User: The target is thiamin-phosphate pyrophosphorylase from Bacteroidales.

Target sequence: MTNLLFITHRTERYSYFESACMALEGGCKWIQLRMKDAPLEETEAVARRLKPLCKAQSAVLMIDDHVELAKKLRLDGVHLGRHDMPVEQARKVLGAGYIIGGTANTFEDIVRCYRAGADYLASVPFVLPQPNRI

Starting nanobody, numbered sequentially along the chain: DVQLQASGGGSVQAGGSLRLSCVASQNLDLFQMLGWYRQVPGSQRERVALIIDEKIDYAGSVEGRFTISRDNAKNSIYLQMNNLKPEDSAVYYCRATNSEIYWGQGTQVTVSS

In silico complex, binder last:
Amino acid sequence: MTNLLFITHRTERYSYFESACMALEGGCKWIQLRMKDAPLEETEAVARRLKPLCKAQSAVLMIDDHVELAKKLRLDGVHLGRHDMPVEQARKVLGAGYIIGGTANTFEDIVRCYRAGADYLASVPFVLPQPNRI
Amino acid sequence: DVQLQASGGGSVQAGGSLRLSCVASQNLDLFQMLGWYRQVPGSQRERVALIIDEKIDYAGSVEGRFTISRDNAKNSIYLQMNNLKPEDSAVYYCRATNSEIYWGQGTQVTVSS
């Protein structure tokens, strides 16, 4: 059952890691790690710390943009924006066992992303599940 | 294997104080999250206080009255409860989280008006 999605953010009081921990405490089962403008090594460090906590609480851990990091750390998946790696390329890198989310704002984007192998699509302000393939 | 043993509960008049203790069978540095929760019969467990690394977070209803702390040398987590109110009456549970979630057995706190 898909419940709340939490996209990580930093506040004056809480780091990205701490905010994700609070979301997990609040019952969130879907965490998307997004660290705007952070160096890759900082993002990797947070992902490594979040993975076991998400596992303990039966939560999905996705990462924004960083396809190779998702593979390296064996996360649950990746979310790709319009200017990130194309979905088709990400599927080739990750294979069948990862969740790949795309971003779509037009009908043409929706069709293109699903044909490329996306499992879900997001547009502002909501997420669109993949339609049946009939 | 991790065991958590909670103690320190009891009965107290409103306005009084109690200190809860939770002793872990393992070093506290093995856990990323440590906390105290409470449960009134018929309700879900609710968060009272958390330690995440060095950051501490309190439920709004207890902020300013309760203080969570830890003593790594004694593998212990504490909850100092001051200015207790009848609505603080509950079973209090300690919790530790790493790749798994561990709960203490609970200790009853009863605050009479």

Model: All structures and binding outcomes here are predicted, not measured.

User: Is binding impaired by I56P?

Model: Yes, predicted binding is badly impaired. I56 in CDR2 makes a backbone hydrogen bond to target R13, and the mutant has no reliable pose. Proline lacks an amide hydrogen and restricts the backbone, which may distort this stretch.

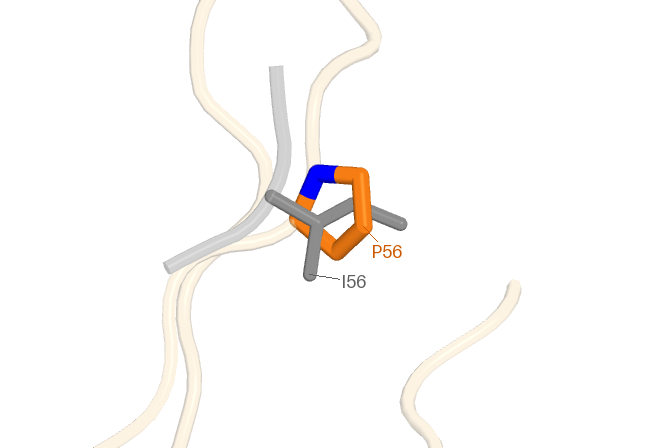
I56P overlaid on the earlier pose, with the old side chain gray and the new orange; target residues, blue in close-ups, are too distant to appear. Throughout, dashed lines are the polar contacts of just the one model drawn; the text goes by what most predictions agree on, which may be fewer bonds.

User: Before I order S99G, does it hurt binding?

Model: Yes, modelled binding suffers greatly. S99 in CDR3 only grazes target P52 and A56, yet with glycine the nanobody cannot be placed confidently. Such light contacts hardly explain the loss; extra loop flexibility might.

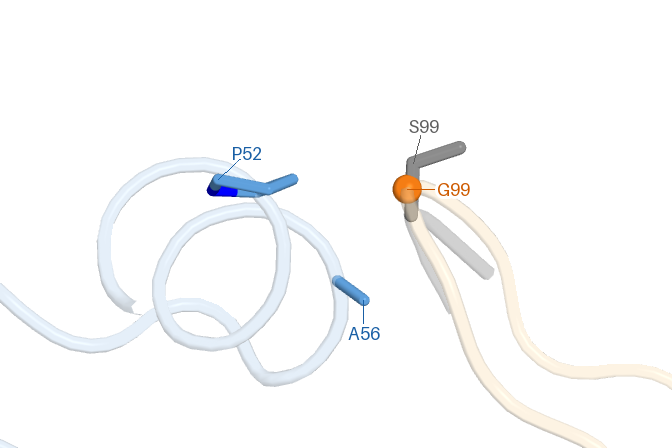
S99G beside target P52 and A56.

User: Compared with the best design so far, does S99D improve binding?

Model: Yes, predicted binding improves, and S99D is carried forward. Where serine brushes target P52 and A56, aspartate rests against P52. No salt bridge appears, so the benefit may come from a closer fit or a steadier loop.

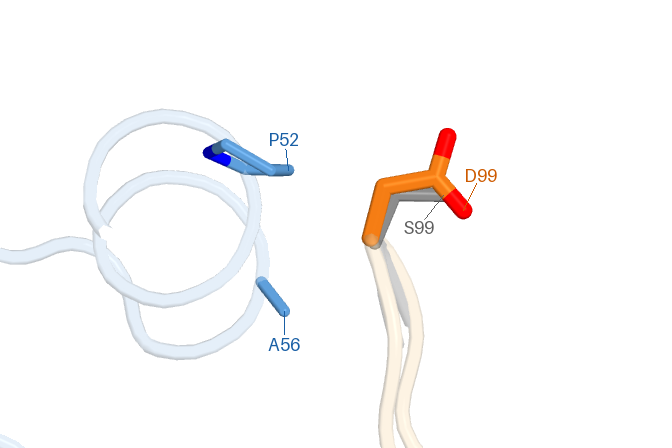
S99D with target P52 and A56.

User: Does D53F impair binding?

Model: Yes, severely, in the prediction. D53 in CDR2 forms a salt bridge with target R49, and no convincing complex emerges with phenylalanine. A bulky, neutral ring probably cannot stand in for that charge pairing.

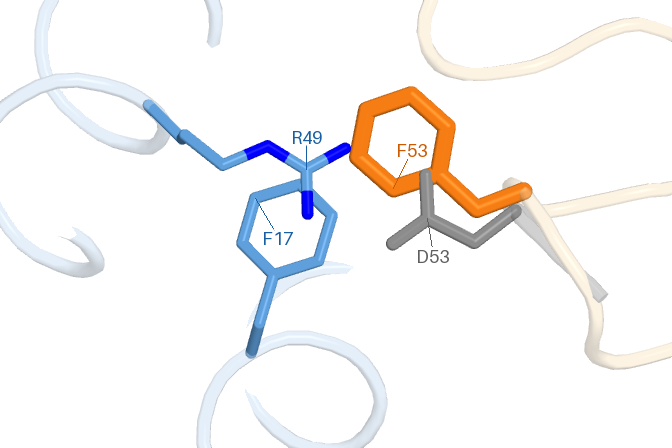
D53F overlaid on the earlier pose near target F17 and R49.

User: Before I order L50H, K55N, R95K and D99L together, do they hurt binding?

Model: Yes, expected binding suffers heavily, and the pose becomes uncertain. Beforehand, binder L50 lies against target E25, R95 pairs with its charge, and D99 meets target P52. Binder K55 hydrogen-bonds to the target's R13 backbone and touches Y14 and E18. With all four changed, no single mutation can be blamed.

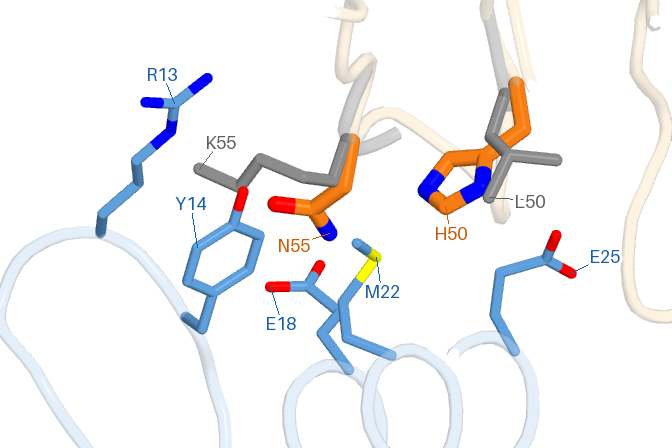
K55N and L50H overlaid on the earlier pose near target R13, Y14, E18, M22 and E25.

User: Does R95H improve on the best design so far?

Model: No, predicted binding declines sharply. R95 in CDR3 forms a salt bridge with target E25, and the mutant has no dependable placement. Histidine is shorter and mostly neutral, so it likely lacks both the reach and the charge.

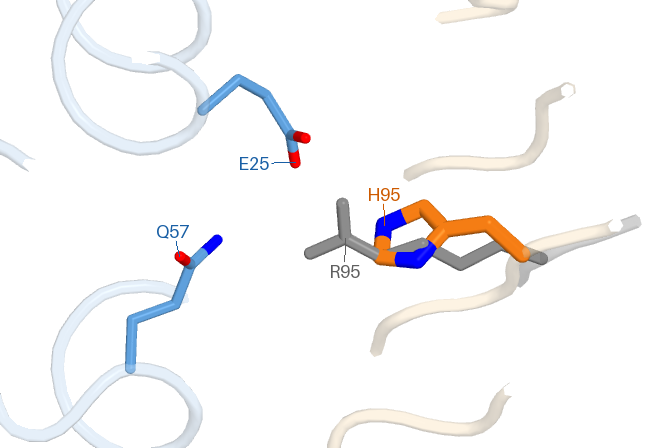
R95H with target E25 and Q57.

User: Is binding impaired by combining K55Q, R95Y, E100D and I101Y?

Model: Yes, modelled binding is greatly impaired, with no trustworthy pose. The mutations remove the positive charges of K55, beside target R13, Y14 and E18, and of R95, paired with target E25. They also alter E100 and I101 in CDR3, which respectively skim and press against target A56. Losing the salt bridge is one plausible cause among several.

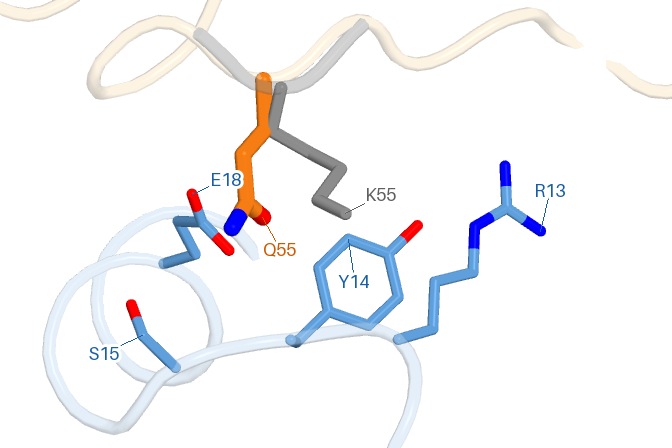
K55Q overlaid on the earlier pose near target R13, Y14, S15 and E18.

User: Before R95S goes on the order sheet, does it hurt binding?

Model: Yes, predicted binding suffers badly, and the docking is unresolved. Serine cannot replace the salt bridge to target E25. Together with R95H, this suggests that polarity alone is insufficient here.

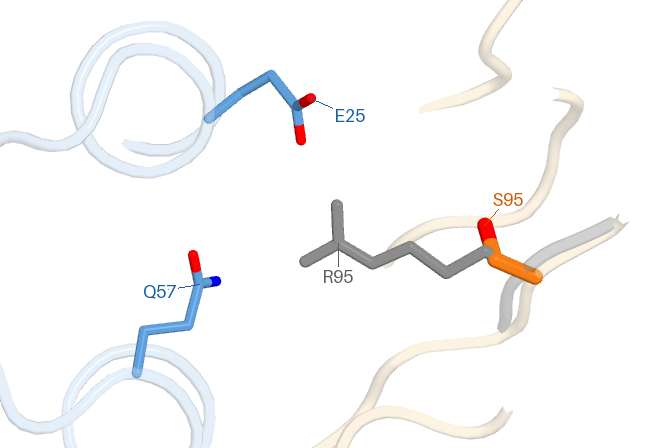
R95S overlaid on the earlier pose near target E25 and Q57.

User: Does the I52L mutant bind better than the best design so far?

Model: No, computed binding declines. I52 in CDR2 sits against target F17, E18, C21 and M22; leucine keeps E18 and M22 but trades F17 and C21 for Y14. Binder Q32 also leaves target F17 to hydrogen-bond with R49, and binder D53 meets target E18. Isoleucine's branching seems to fit this largely hydrophobic patch better.

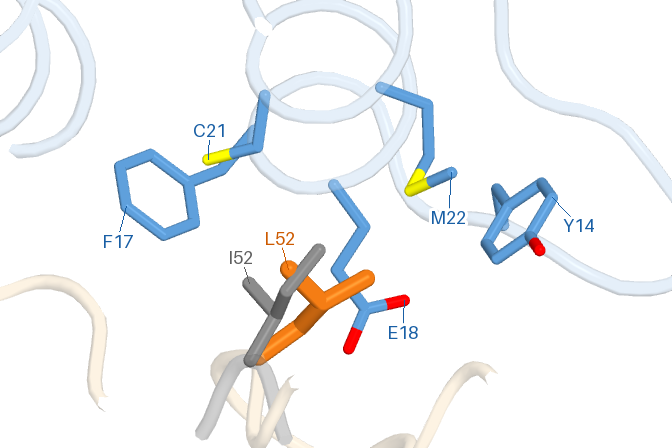
I52L among target Y14, F17, E18, C21 and M22.

User: Is binding impaired by D57G?

Model: Yes, the predicted loss is large. D57 in CDR2 makes a salt bridge with target R13, hydrogen-bonds to Y14 and touches M22. Glycine has no side chain for any of these, which probably explains why no clear pose emerges.

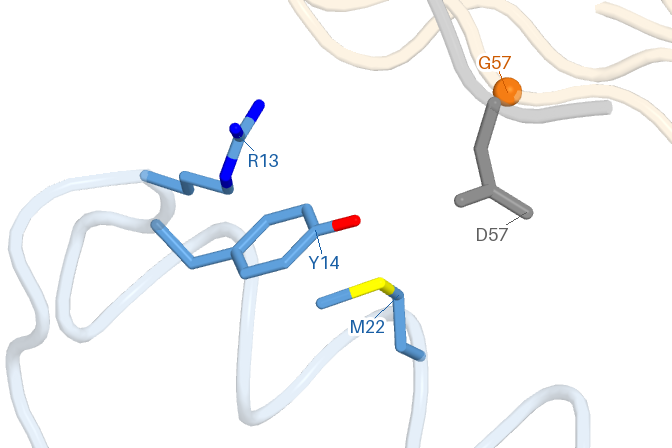
D57G with target R13, Y14 and M22.

User: Before I order L50I, D53G, I56L and R95G as one mutant, does it hurt binding?

Model: Yes, modelled binding suffers severely, leaving no credible complex. The glycines remove the salt bridges to target R49 and E25. That seems more damaging than altering L50, against target E25, or I56, now just brushing target R13, but the effects cannot be separated.

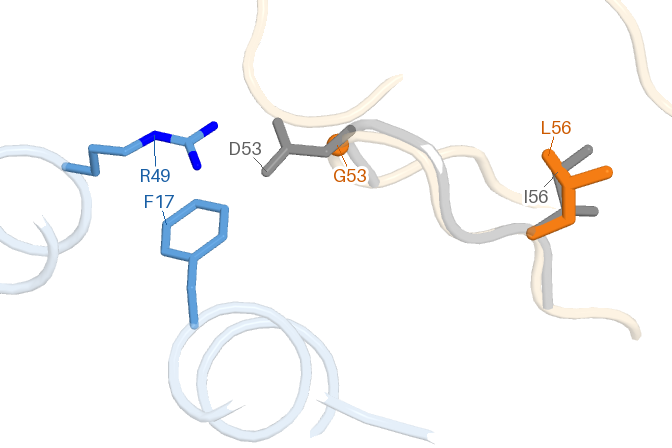
D53G and I56L overlaid on the earlier pose, with target F17 and R49.

User: Against the best design so far, does Q32L improve binding?

Model: Yes, predicted binding improves, so Q32L joins S99D. In CDR1, glutamine contacts target F17 and L53, whereas leucine lies against R49 and L53. A nonpolar side chain plausibly suits L53 and the hydrocarbon stem of R49. The gain comes despite binder K55 now sitting near the like charge of target R13.

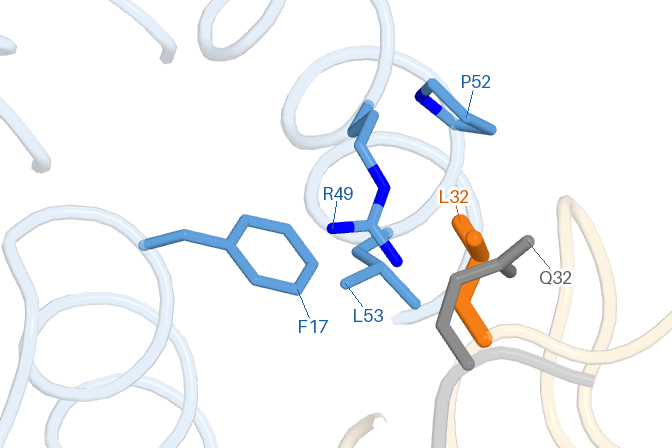
Q32L among target F17, R49, P52 and L53.

User: Is binding impaired by L32F, I52V, D53N and D99E together?

Model: Yes, expected binding drops steeply, with no settled pose. Asparagine removes the charge that pairs with target R49. The other mutations resize side chains that fit against the target: L32 at R49 and L53, I52 at F17, C21 and M22, and D99 at P52. Charge, shape or both could be responsible.

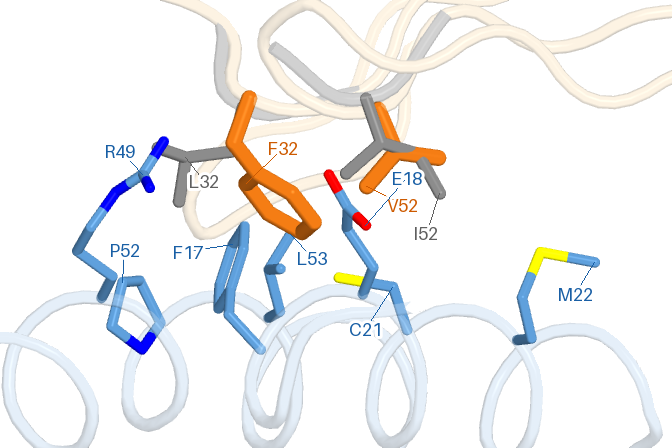
L32F and I52V overlaid on the earlier pose near target residues including F17, C21, M22, R49 and L53.

User: Before I order L30D, does it hurt binding?

Model: No, it is predicted to be essentially neutral. Neither residue at this CDR1 position contacts the target consistently, which may be why the added charge matters little. L30 stays.

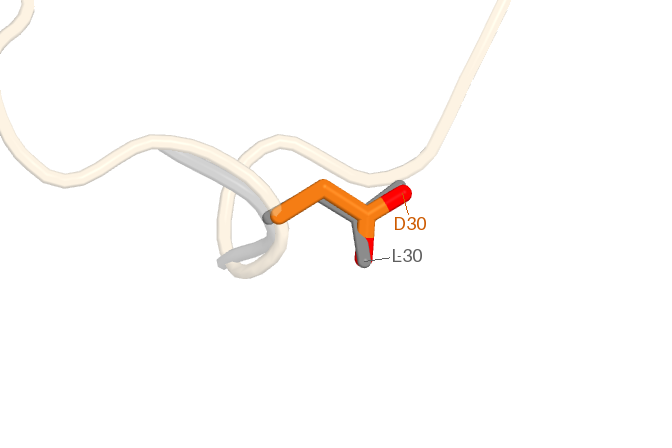
L30D, with no target residue near enough to draw.

User: Do L50Y, I52W, D99V and E100Y together improve on the best design so far?

Model: No, computed binding declines drastically, and the placement is unreliable. Large aromatics may crowd the target where L50 meets E25 and I52 meets F17, C21 and M22. The CDR3 mutations, at the contact with target P52 and the faint one with A56, could also contribute.

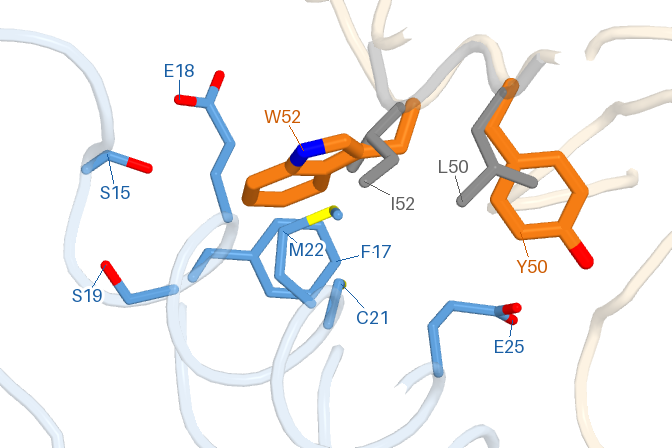
I52W and L50Y overlaid on the earlier pose near target residues including F17, C21, M22 and E25.

User: Is binding impaired by combining D29E, I56R, T97I and E100K?

Model: Not at all; predicted binding is enhanced, and all four are kept. Binder position 29 still has no steady contact, R56 gives up a slight touch on target R13, and K100 skims target A56 as E100 does. In CDR3, I97 retains threonine's contact with target L53, while binder L50 gains one with target M22. A more hydrophobic partner for L53 or a more positive net charge might help, but neither is isolated.

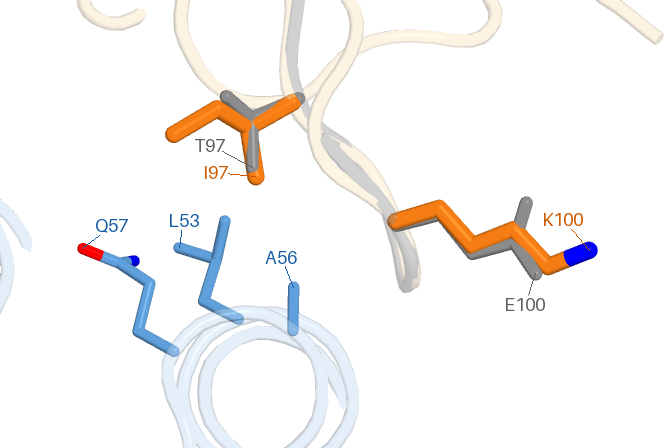
T97I and E100K with target L53, A56 and Q57.

User: Before L50S goes on the order sheet, does it hurt binding?

Model: Yes, modelled binding suffers greatly. L50 in CDR2 nestles against target M22 and E25, while serine offers a hydrogen bond to E25 instead. In the binder's framework, R47 gains a salt bridge to E25 but Y37 loses its hydrogen bond there, and binder D53 nears the like charge of target E18. The new polar contacts apparently cannot make up for these losses.

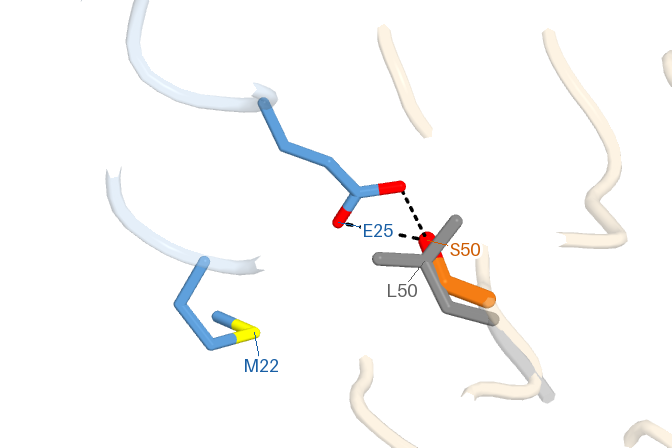
L50S with target M22 and E25.

User: Which design is best overall?

Model: The one carrying D29E, Q32L, I56R, T97I, S99D and E100K. It is predicted to bind far better than the start, with moderate confidence in its interface.

Final sequence: DVQLQASGGGSVQAGGSLRLSCVASQNLELFLMLGWYRQVPGSQRERVALIIDEKRDYAGSVEGRFTISRDNAKNSIYLQMNNLKPEDSAVYYCRAINDKIYWGQGTQVTVSS

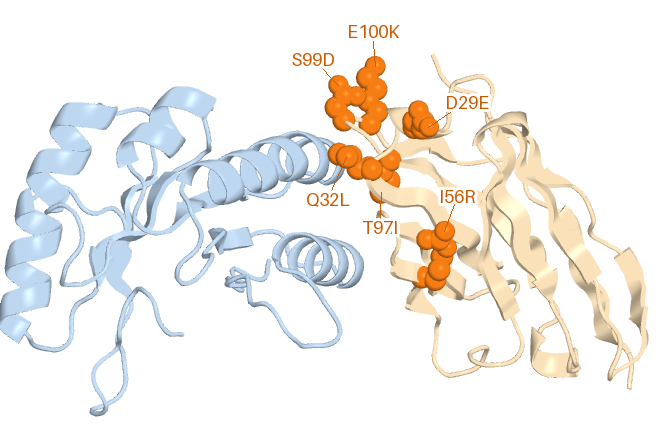
The final complex, with the target pale blue, the binder pale orange and side chains that differ from the start as orange spheres.

User: What does this target want from a binder?

Model: The predictions favor aliphatic packing against its helices, supported by specific polar partners. On the binder, those partners are arginine at 95 and tyrosine at 37 for target E25, aspartate at 53 for target R49, and aspartate at 57 for target Y14.

For packing, they favor leucine at 50 against target M22 and E25, isoleucine at 52 against F17 and C21, leucine at 32 against R49 and L53, and aspartate at 99 against P52. Isoleucine at 97, beside target L53, has support only as part of a group.

They argue against removing the charges at binder positions 53, 57 and 95, placing proline at 56 or glycine at 99, and shrinking L50 to serine. Even the modest change of shape in I52L is disfavored.